# Minibinder design against TraF

The target is the plasmid transfer protein TraF from Escherichia coli.

Target sequence: ARVNTTKSIPVGLYWTSSAPVEKGAYVLFCPPQLGVFDDAKERGYIGAGFCQGGYGYMMKRVLAAKDDAVAVADDGVRVNGELLPLSAPIKADKAGRPLPRYQSNSYTLGNSEVLLMSDVSATSFDGRYFGPINRSQIKTVIRPVITW

Starting minibinder, 65 residues: MMIIFIFDIKNTKLVKLVLKLIERLAYSLKKDKGKKVKVEIQEVDGTLSIIITIDDPDDDDDDDQ

The predicted pose of the binder on its target:
């Protein structure tokens, strides 16, 4: 299997929304400038673009936010005790390169934290590998107009 | 404002159609409404994302550098 950002959210048409960033929302965001994202860019998991650090935008769903309890383990990501589908991190990408191994006992997300993941892709490069990020990295909420 | 199309790269007919519609929309917005329109295309591992940013005209994006 290959880690990629393909089909991390459903294919289709989206546009920006002034809706609040909350659980269930689709968001467009800039990856934070961390070494894990430099590696991801070099490996092709994220593109080049206009984000700080030269990263391209990522698009994911908010699967946990303020006051949600999040745990990340080898068998997957739990939000408020429920295992998210398709959330188990894989050990290595298709080329055999080791993927980041974020692990966390359960803790409750603070006001500025969001867990950004795919709920449709087992191979998504997302919060199963880098954990929650600061909501300041979100550029906009996007809404599906039509998806297939 | 942003408009975002997400495709499987294999769906070439739909991509071509959407690009034609984007071209016509961008032309109309620039000419008829004076909007600034940027089109960004990201392709990562078989997924194509077309991101259209539509802004009001102003001084800060007119840097010719």
């Amino acid at each position: 299997a290959r880690v990629n950002t393909t089909k991390s959210i459903p294919v289709g048409l989206y546009w920006t929304s002034s809706a609040p960033v909350e659980k269930g929302a689709y968001v467009l965001f800039c990856p934070p400038q961390l070494g894990v994202f430099d590696d991801a860019k070099e490996r092709g998991y994220i593109g080049a673009g206009f984000c700080q650090g030269g990263y391209g935008y990522m698009m994911k769903r908010v699967l946990a936010a303020k006051d949600d309890a999040v745990a990340v383990a080898d068998d997957g990501v739990r939000v408020n005790g429920e295992l998210l589908p398709l959330s188990a991190p894989i050990k290595a990408d298709k080329a055999g390169r080791p993927l980041p191994r974020y692990q966390s006992n359960s803790y409750t997300l603070g006001n500025s934290e969001v867990l950004l993941m795919s709920d449709v892709s087992a191979t998504s490069f997302d919060g199963r590998y880098f954990g929650p990020i600061n909501r300041s990295q979100i550029k906009t909420v996007i809404r599906p107009v039509i998806t297939w | 404002m942003m408009i975002i199309f997400i495709f499987d790269i294999k769906n070439t007919k739909l991509v071509k159609l959407v690009l034609k519609l984007i071209e016509r929309l961008a032309y109309s917005l620039k000419k008829d409404k004076g909007k600034k329109v940027k089109v960004e295309i990201q392709e990562v591992d078989g997924t194509l994302s077309i991101i259209i940013t539509i802004d009001d005209p102003d001084d800060d994006d007119d840097d010719d550098q």

The site on TraF includes the strand from Gly12 to Thr16, loop residues between Gly44 and Tyr57, and nonpolar side chains such as Leu28, Met59 and Trp148. All structures here are computer models, and all effects on binding are predicted from them rather than measured. Each variant adds binder mutations to the baseline, the best design so far.

## Strand 1 and the neighbouring strands

The first variant carries Met2→Phe in binder strand 1. The starting design has no reliable docked position, so the contacts of its methionine are unknown. This variant is predicted to bind slightly more strongly and becomes the baseline. Binder Phe2 makes backbone hydrogen bonds with target Thr16 and rests against target Leu28, Tyr57, Lys139 and Thr140. A rigid ring may anchor the strand better than a flexible methionine.

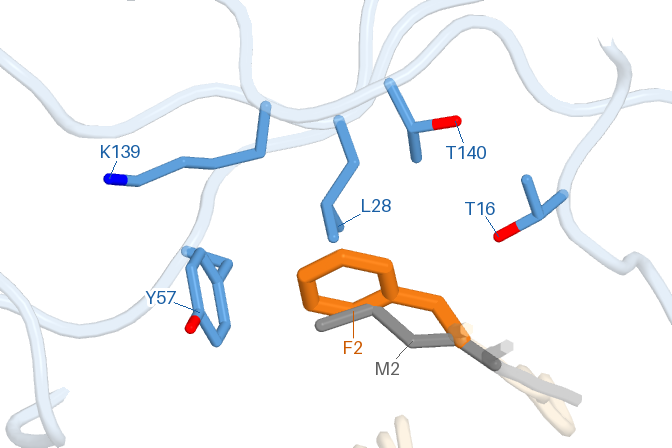
Met2→Phe beside target Thr16, Leu28, Tyr57, Lys139 and Thr140, with the old side chain gray, the new one orange and target residues blue. Each close-up shows one of several predicted models, with close polar atoms joined by dashes; some don't hold up in repeat predictions, and the text doesn't count them.

The next variant combines Phe7→Leu, Val44→Ile and Ile51→Val. On the target, the old residues touch Trp148, the Tyr45/Ile46 pair and the Leu28/Tyr57 pair, respectively. Once these mutations are introduced, the modelled interaction weakens, and the baseline stays. The variant cannot be placed reliably, so contacts do not reveal the cause.

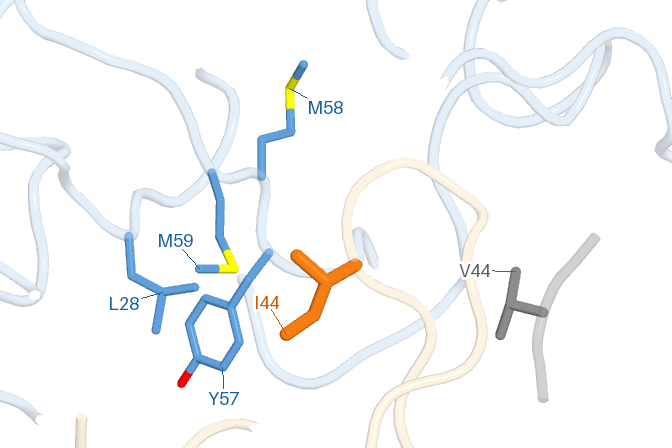
Val44→Ile, with the earlier binder overlaid on the new pose and target Leu28, Tyr57, Met58 and Met59 drawn.

Gly46→Asp alters a binder loop residue with no stable contact, while Thr47→Ile and Thr53→Asp alter strand 3 residues that respectively touch target Lys7 and graze target Tyr57. Judged against the baseline, the set confers improved predicted binding and is carried forward. The mutated positions keep the same contacts. Elsewhere, binder Glu40 gains a hydrogen bond to the target Phe50 backbone and binder Asp45 a salt bridge with target Arg2, while binder Val44 leaves target Tyr45. The benefit may come indirectly, from a shift in how the binder sits.

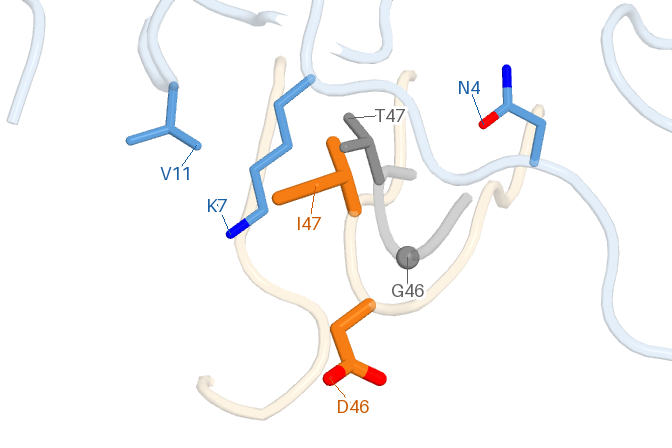
Thr47→Ile and Gly46→Asp, shown with target Asn4, Lys7 and Val11.

In strand 1, Phe5→Gly replaces a ring lying on target Leu13, and Asp8→Phe a residue that brushes target Val11. Compared with the baseline, this binder shows a large loss of predicted affinity and is dropped. No dependable pose emerges. Glycine removes the side chain and favors strands poorly, which could loosen strand 1, although the added phenylalanine may also contribute.

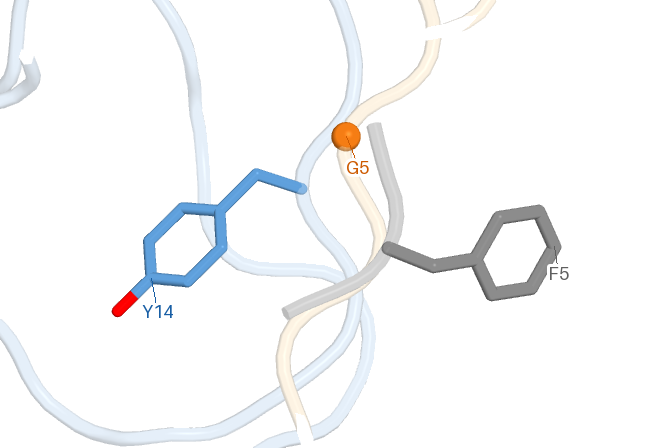
Phe5→Gly, with the earlier binder overlaid on the new pose and target Tyr14 drawn.

Ile6→His comes with Val39→Ile and Ile47→Lys. Binder Ile6 sits among target Ile9, Val11, Tyr14 and Met59, binder Val39 grazes target Phe50, and binder Ile47 touches target Lys7. The combination neither clearly helps nor hurts computed binding and is not kept. Binder His6 retains the backbone bond to target Gly12 but trades target Tyr14 and Met59 for Thr6, and binder Lys47 meets target Thr6 and Val11. These new contacts may offset the lost nonpolar packing.

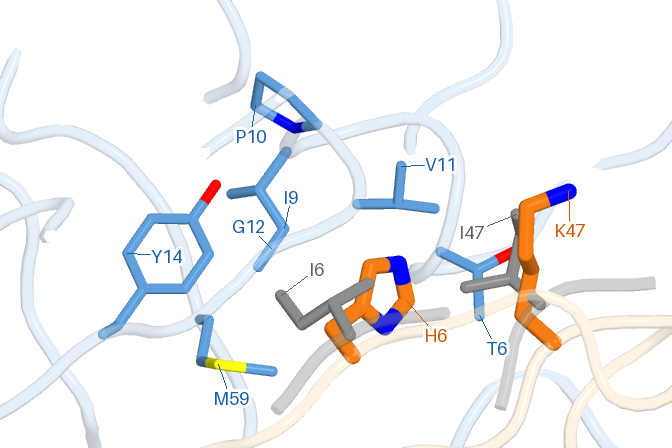
Ile6→His and Ile47→Lys, shown with target Thr6, Ile9, Val11, Gly12, Tyr14 and Met59.

## Around target Leu28, Phe50 and Trp148

Val39→Ile is next paired with Ile51→Val. The old residues respectively skim target Phe50 and press against target Leu28 and Tyr57. This binder is predicted to bind more strongly than the baseline and replaces it. Both positions keep their partners, but binder Gln42 now hydrogen-bonds to the target Gly47 backbone and lies against target Gly47 and Gly56. The salt bridge to target Arg2 disappears. Small changes in bulk may let strand 2 settle against the target loop, though neither mutation can be credited alone.

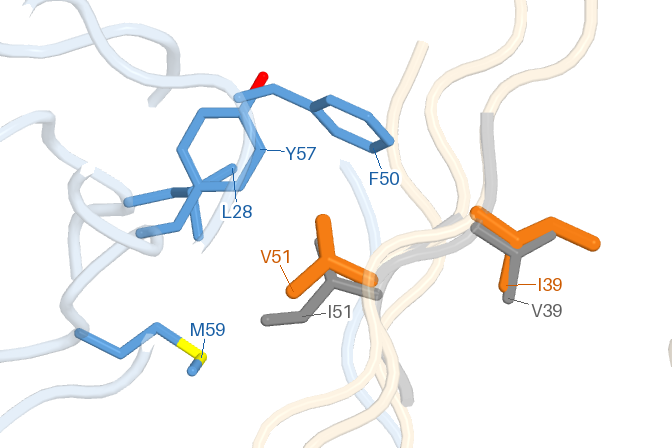
Ile51→Val and Val39→Ile, shown with target Leu28, Phe50, Tyr57 and Met59.

Another variant carries Phe7→Leu, Ile22→Val and Ser49→Thr. Binder Phe7 rests on target Trp148, Ile22 in the binder helix has no lasting contact, and binder Ser49 just reaches target Met59. With these mutations, the modelled interaction strengthens, and all are kept. Binder Leu7 still meets target Trp148, now joined by binder Leu14. Binder Thr49 brushes target Thr6 and Met59, and binder Asp53 gains a hydrogen bond to target Tyr57. The smaller leucine possibly leaves room for the helix to share the tryptophan's broad ring.

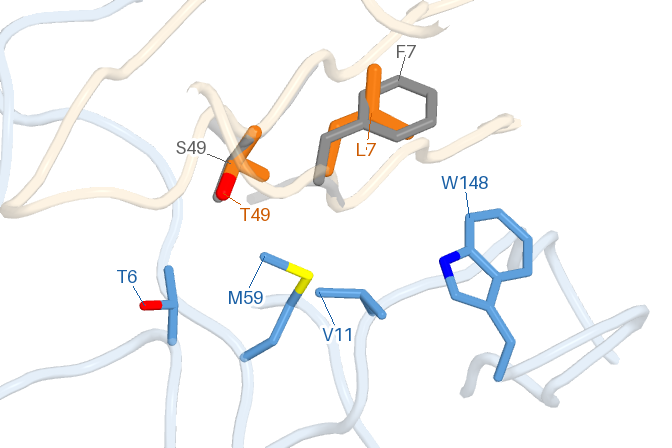
Phe7→Leu and Ser49→Thr, shown with target Thr6, Val11, Met59 and Trp148.

## Strand 2 along the target loop

Lys38→Trp and Val44→His replace a lysine lying on target Phe50 and a valine against target Tyr45 and Ile46. Judged against the baseline, the pair confers diminished predicted binding and is discarded. Binder Trp38 stays on target Phe50, but binder His44 switches to target Asn4, Thr6 and Gly44. Binder Glu40 and Gln42 lose their bonds to the target Phe50 and Gly47 backbones. The histidine's new hydrogen bonds apparently do not make up for the disturbed fit along the loop.

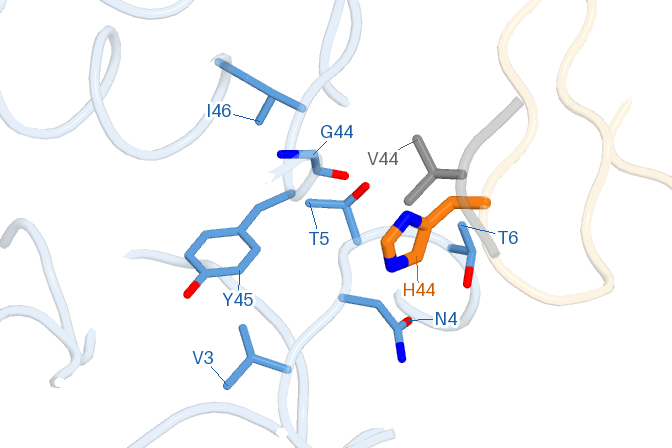
Val44→His, shown with target Asn4, Thr6, Gly44, Tyr45 and Ile46.

Val44→Ile alone enlarges the same valine beside target Tyr45 and Ile46. This binder shows essentially no change in predicted affinity, so the baseline stands. Binder Ile44 keeps target Ile46 and exchanges target Tyr45 for Thr6, to which its backbone hydrogen-bonds. Binder Ile6 loses target Met59. The site seems to accommodate either branched, nonpolar side chain by trading contacts.

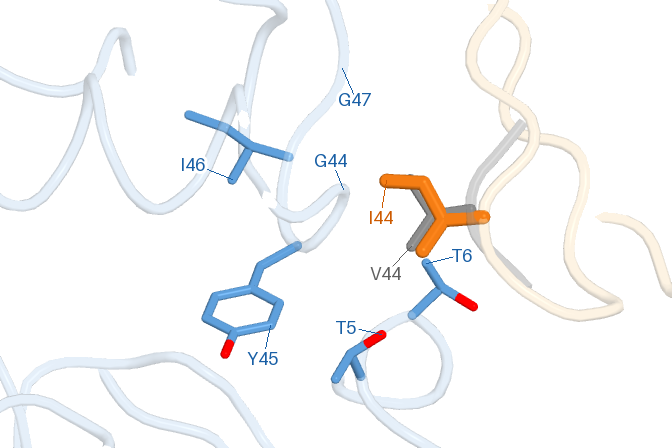
Val44→Ile, shown with target Thr5, Thr6, Tyr45 and Ile46.

Val44→Ile, at that same contact, is then combined with Tyr27→Asn and Gln65→Asn, at helix and terminal positions with no steady hold on the target. Together they hurt computed binding and are not kept. Binder Ile44 now touches only target Ile46, and binder Ile6 again loses target Met59. Since Val44→Ile alone is neutral, the asparagines are implicated, perhaps through the binder's fold; the contacts offer no clear explanation.

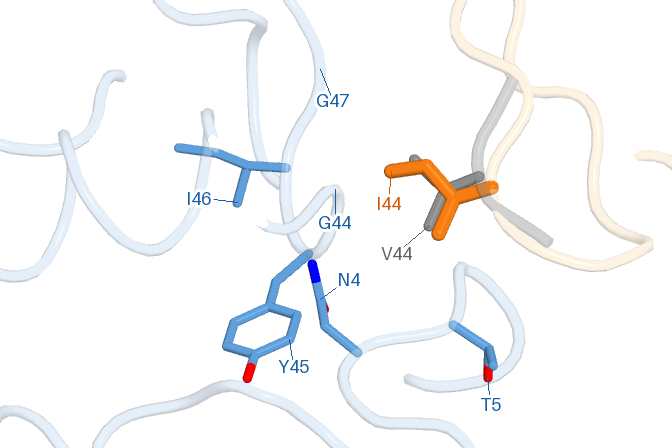
Val44→Ile, shown with target Asn4, Thr5, Tyr45 and Ile46.

## The surface around target Tyr57 and Met59

Ile39→Phe, Glu40→Trp and Val51→Tyr come together. Binder Ile39 grazes target Phe50, and binder Val51 touches target Leu28 and Tyr57. Binder Glu40 lies against target Gly49, Phe50, Gly56 and Tyr57, hydrogen-bonding to the backbones of both aromatic residues. This binder is predicted to bind far more weakly than the baseline and is dropped. Binder Trp40 touches both aromatics but makes neither bond, binder Phe39 has no stable contact, and binder Tyr51 keeps the valine's partners. Strand 1 also loses packing against target Tyr14, Tyr57 and Thr140. Lost hydrogen bonds and added bulk probably both contribute.

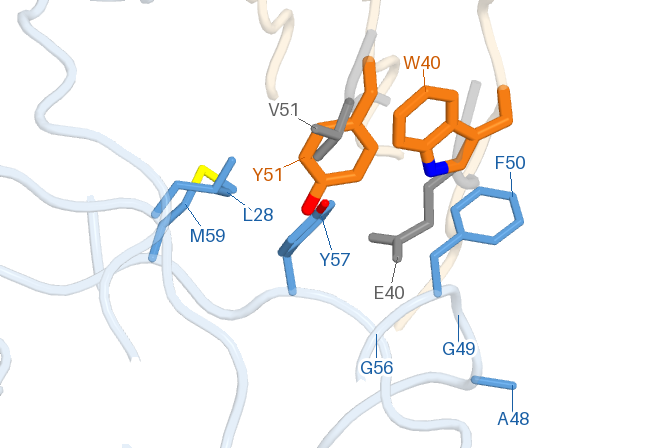
Glu40→Trp and Val51→Tyr, shown with target Leu28, Gly49, Phe50, Gly56 and Tyr57.

The next set is Met1→Asn, Ile6→Phe and Thr49→Trp. Binder Met1 skims target Trp15 and Thr16, binder Ile6 contacts target Ile9, Val11, Tyr14 and Met59, and binder Thr49 brushes target Thr6 and Met59. Once these mutations are introduced, the modelled interaction weakens sharply, and the baseline stays. Binder Phe6 loses target Tyr14 and Met59, while binder Trp49 spreads across target Leu28, Tyr57, Met58 and Met59. Binder Ile4, Val51 and Glu40 lose, respectively, target Met59, Leu28 and the Phe50 backbone bond. Histidine at binder position 6 makes a similar trade in a neutral variant, so crowding by the tryptophan is a plausible cause.

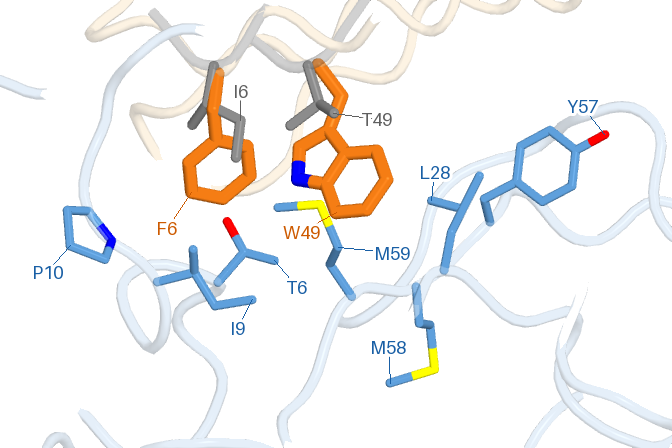
Ile6→Phe and Thr49→Trp, shown with target Thr6, Ile9, Leu28, Tyr57, Met58 and Met59.

## Branched side chains on strands 2 and 3

Ile39→Val, Val44→Ile and Asp56→Asn change residues that respectively graze target Phe50, touch target Tyr45 and Ile46, and make no stable contact. Judged against the baseline, they confer no appreciable change in predicted binding and are not adopted. Binder Val39 still grazes target Phe50, and binder Ile44 meets target Thr6 and Ile46. Both positions appear tolerant of one carbon more or less.

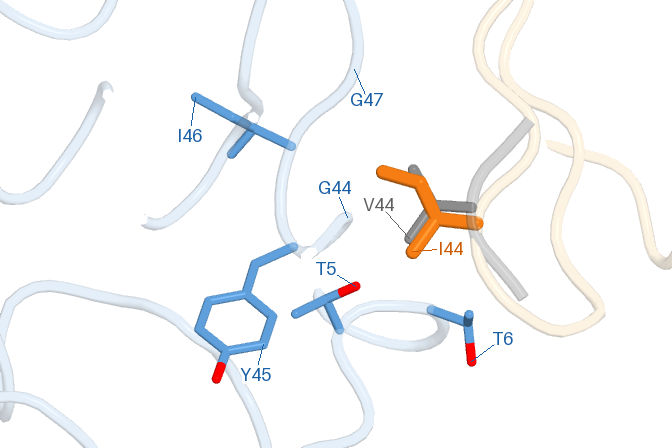
Val44→Ile, shown with target Thr6, Gly44, Tyr45 and Ile46.

Lys33→Leu changes a helix residue without a steady target partner, and Val51→Ile a residue against target Leu28 and Tyr57. Compared with the baseline, this binder shows about the same predicted affinity and is not retained. Binder Ile51 keeps both partners, while binder Gln42 loses target Gly47 and Gly56 and binder Asp45 gains a hydrogen bond to the target Arg2 backbone. These changes may balance, suggesting that valine is not essential here.

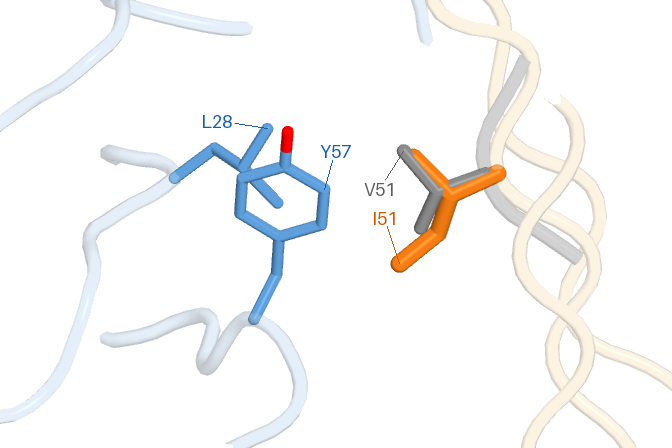
Val51→Ile, shown with target Leu28 and Tyr57.

## The whole interface

The best design carries Met2→Phe, Phe7→Leu, Ile22→Val, Val39→Ile, Gly46→Asp, Thr47→Ile, Ser49→Thr, Ile51→Val and Thr53→Asp. It is predicted to bind far better than the starting design, with a confidently modelled interface.

Final sequence: MFIIFILDIKNTKLVKLVLKLVERLAYSLKKDKGKKVKIEIQEVDDILTIVIDIDDPDDDDDDDQ

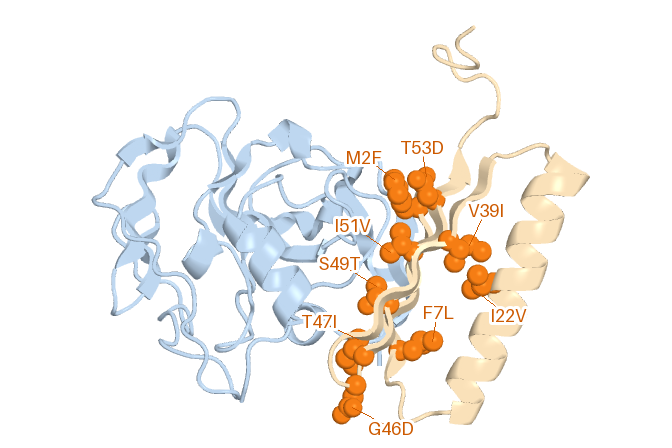
The final complex, with the target pale blue, the binder pale orange and side chains that differ from the start as orange spheres.

The predictions favor a binder strand whose positions 2, 4 and 6 pair through the backbone with target Thr16, Tyr14 and Gly12. Its side chains are best kept largely nonpolar: phenylalanine at 2 and 5 and isoleucine at 4 and 6, although one neutral variant has histidine at 6. Binder leucines at 7 and 14 share target Trp148.

Along the target loop, the models favor polar side chains that reach the backbone, especially binder Glu40, whose bond to target Phe50 is lost in several weaker variants. Binder Gln42 and Asp53 add further hydrogen bonds. Valine or isoleucine suits binder positions 39, 44 and 51, and a small residue suits 49.

The predictions disfavor combinations that put glycine at binder position 5, histidine at 44, or large aromatics at 39, 40, 49 or 51. Each of these warnings comes from a variant with several mutations, so none is established for a single position.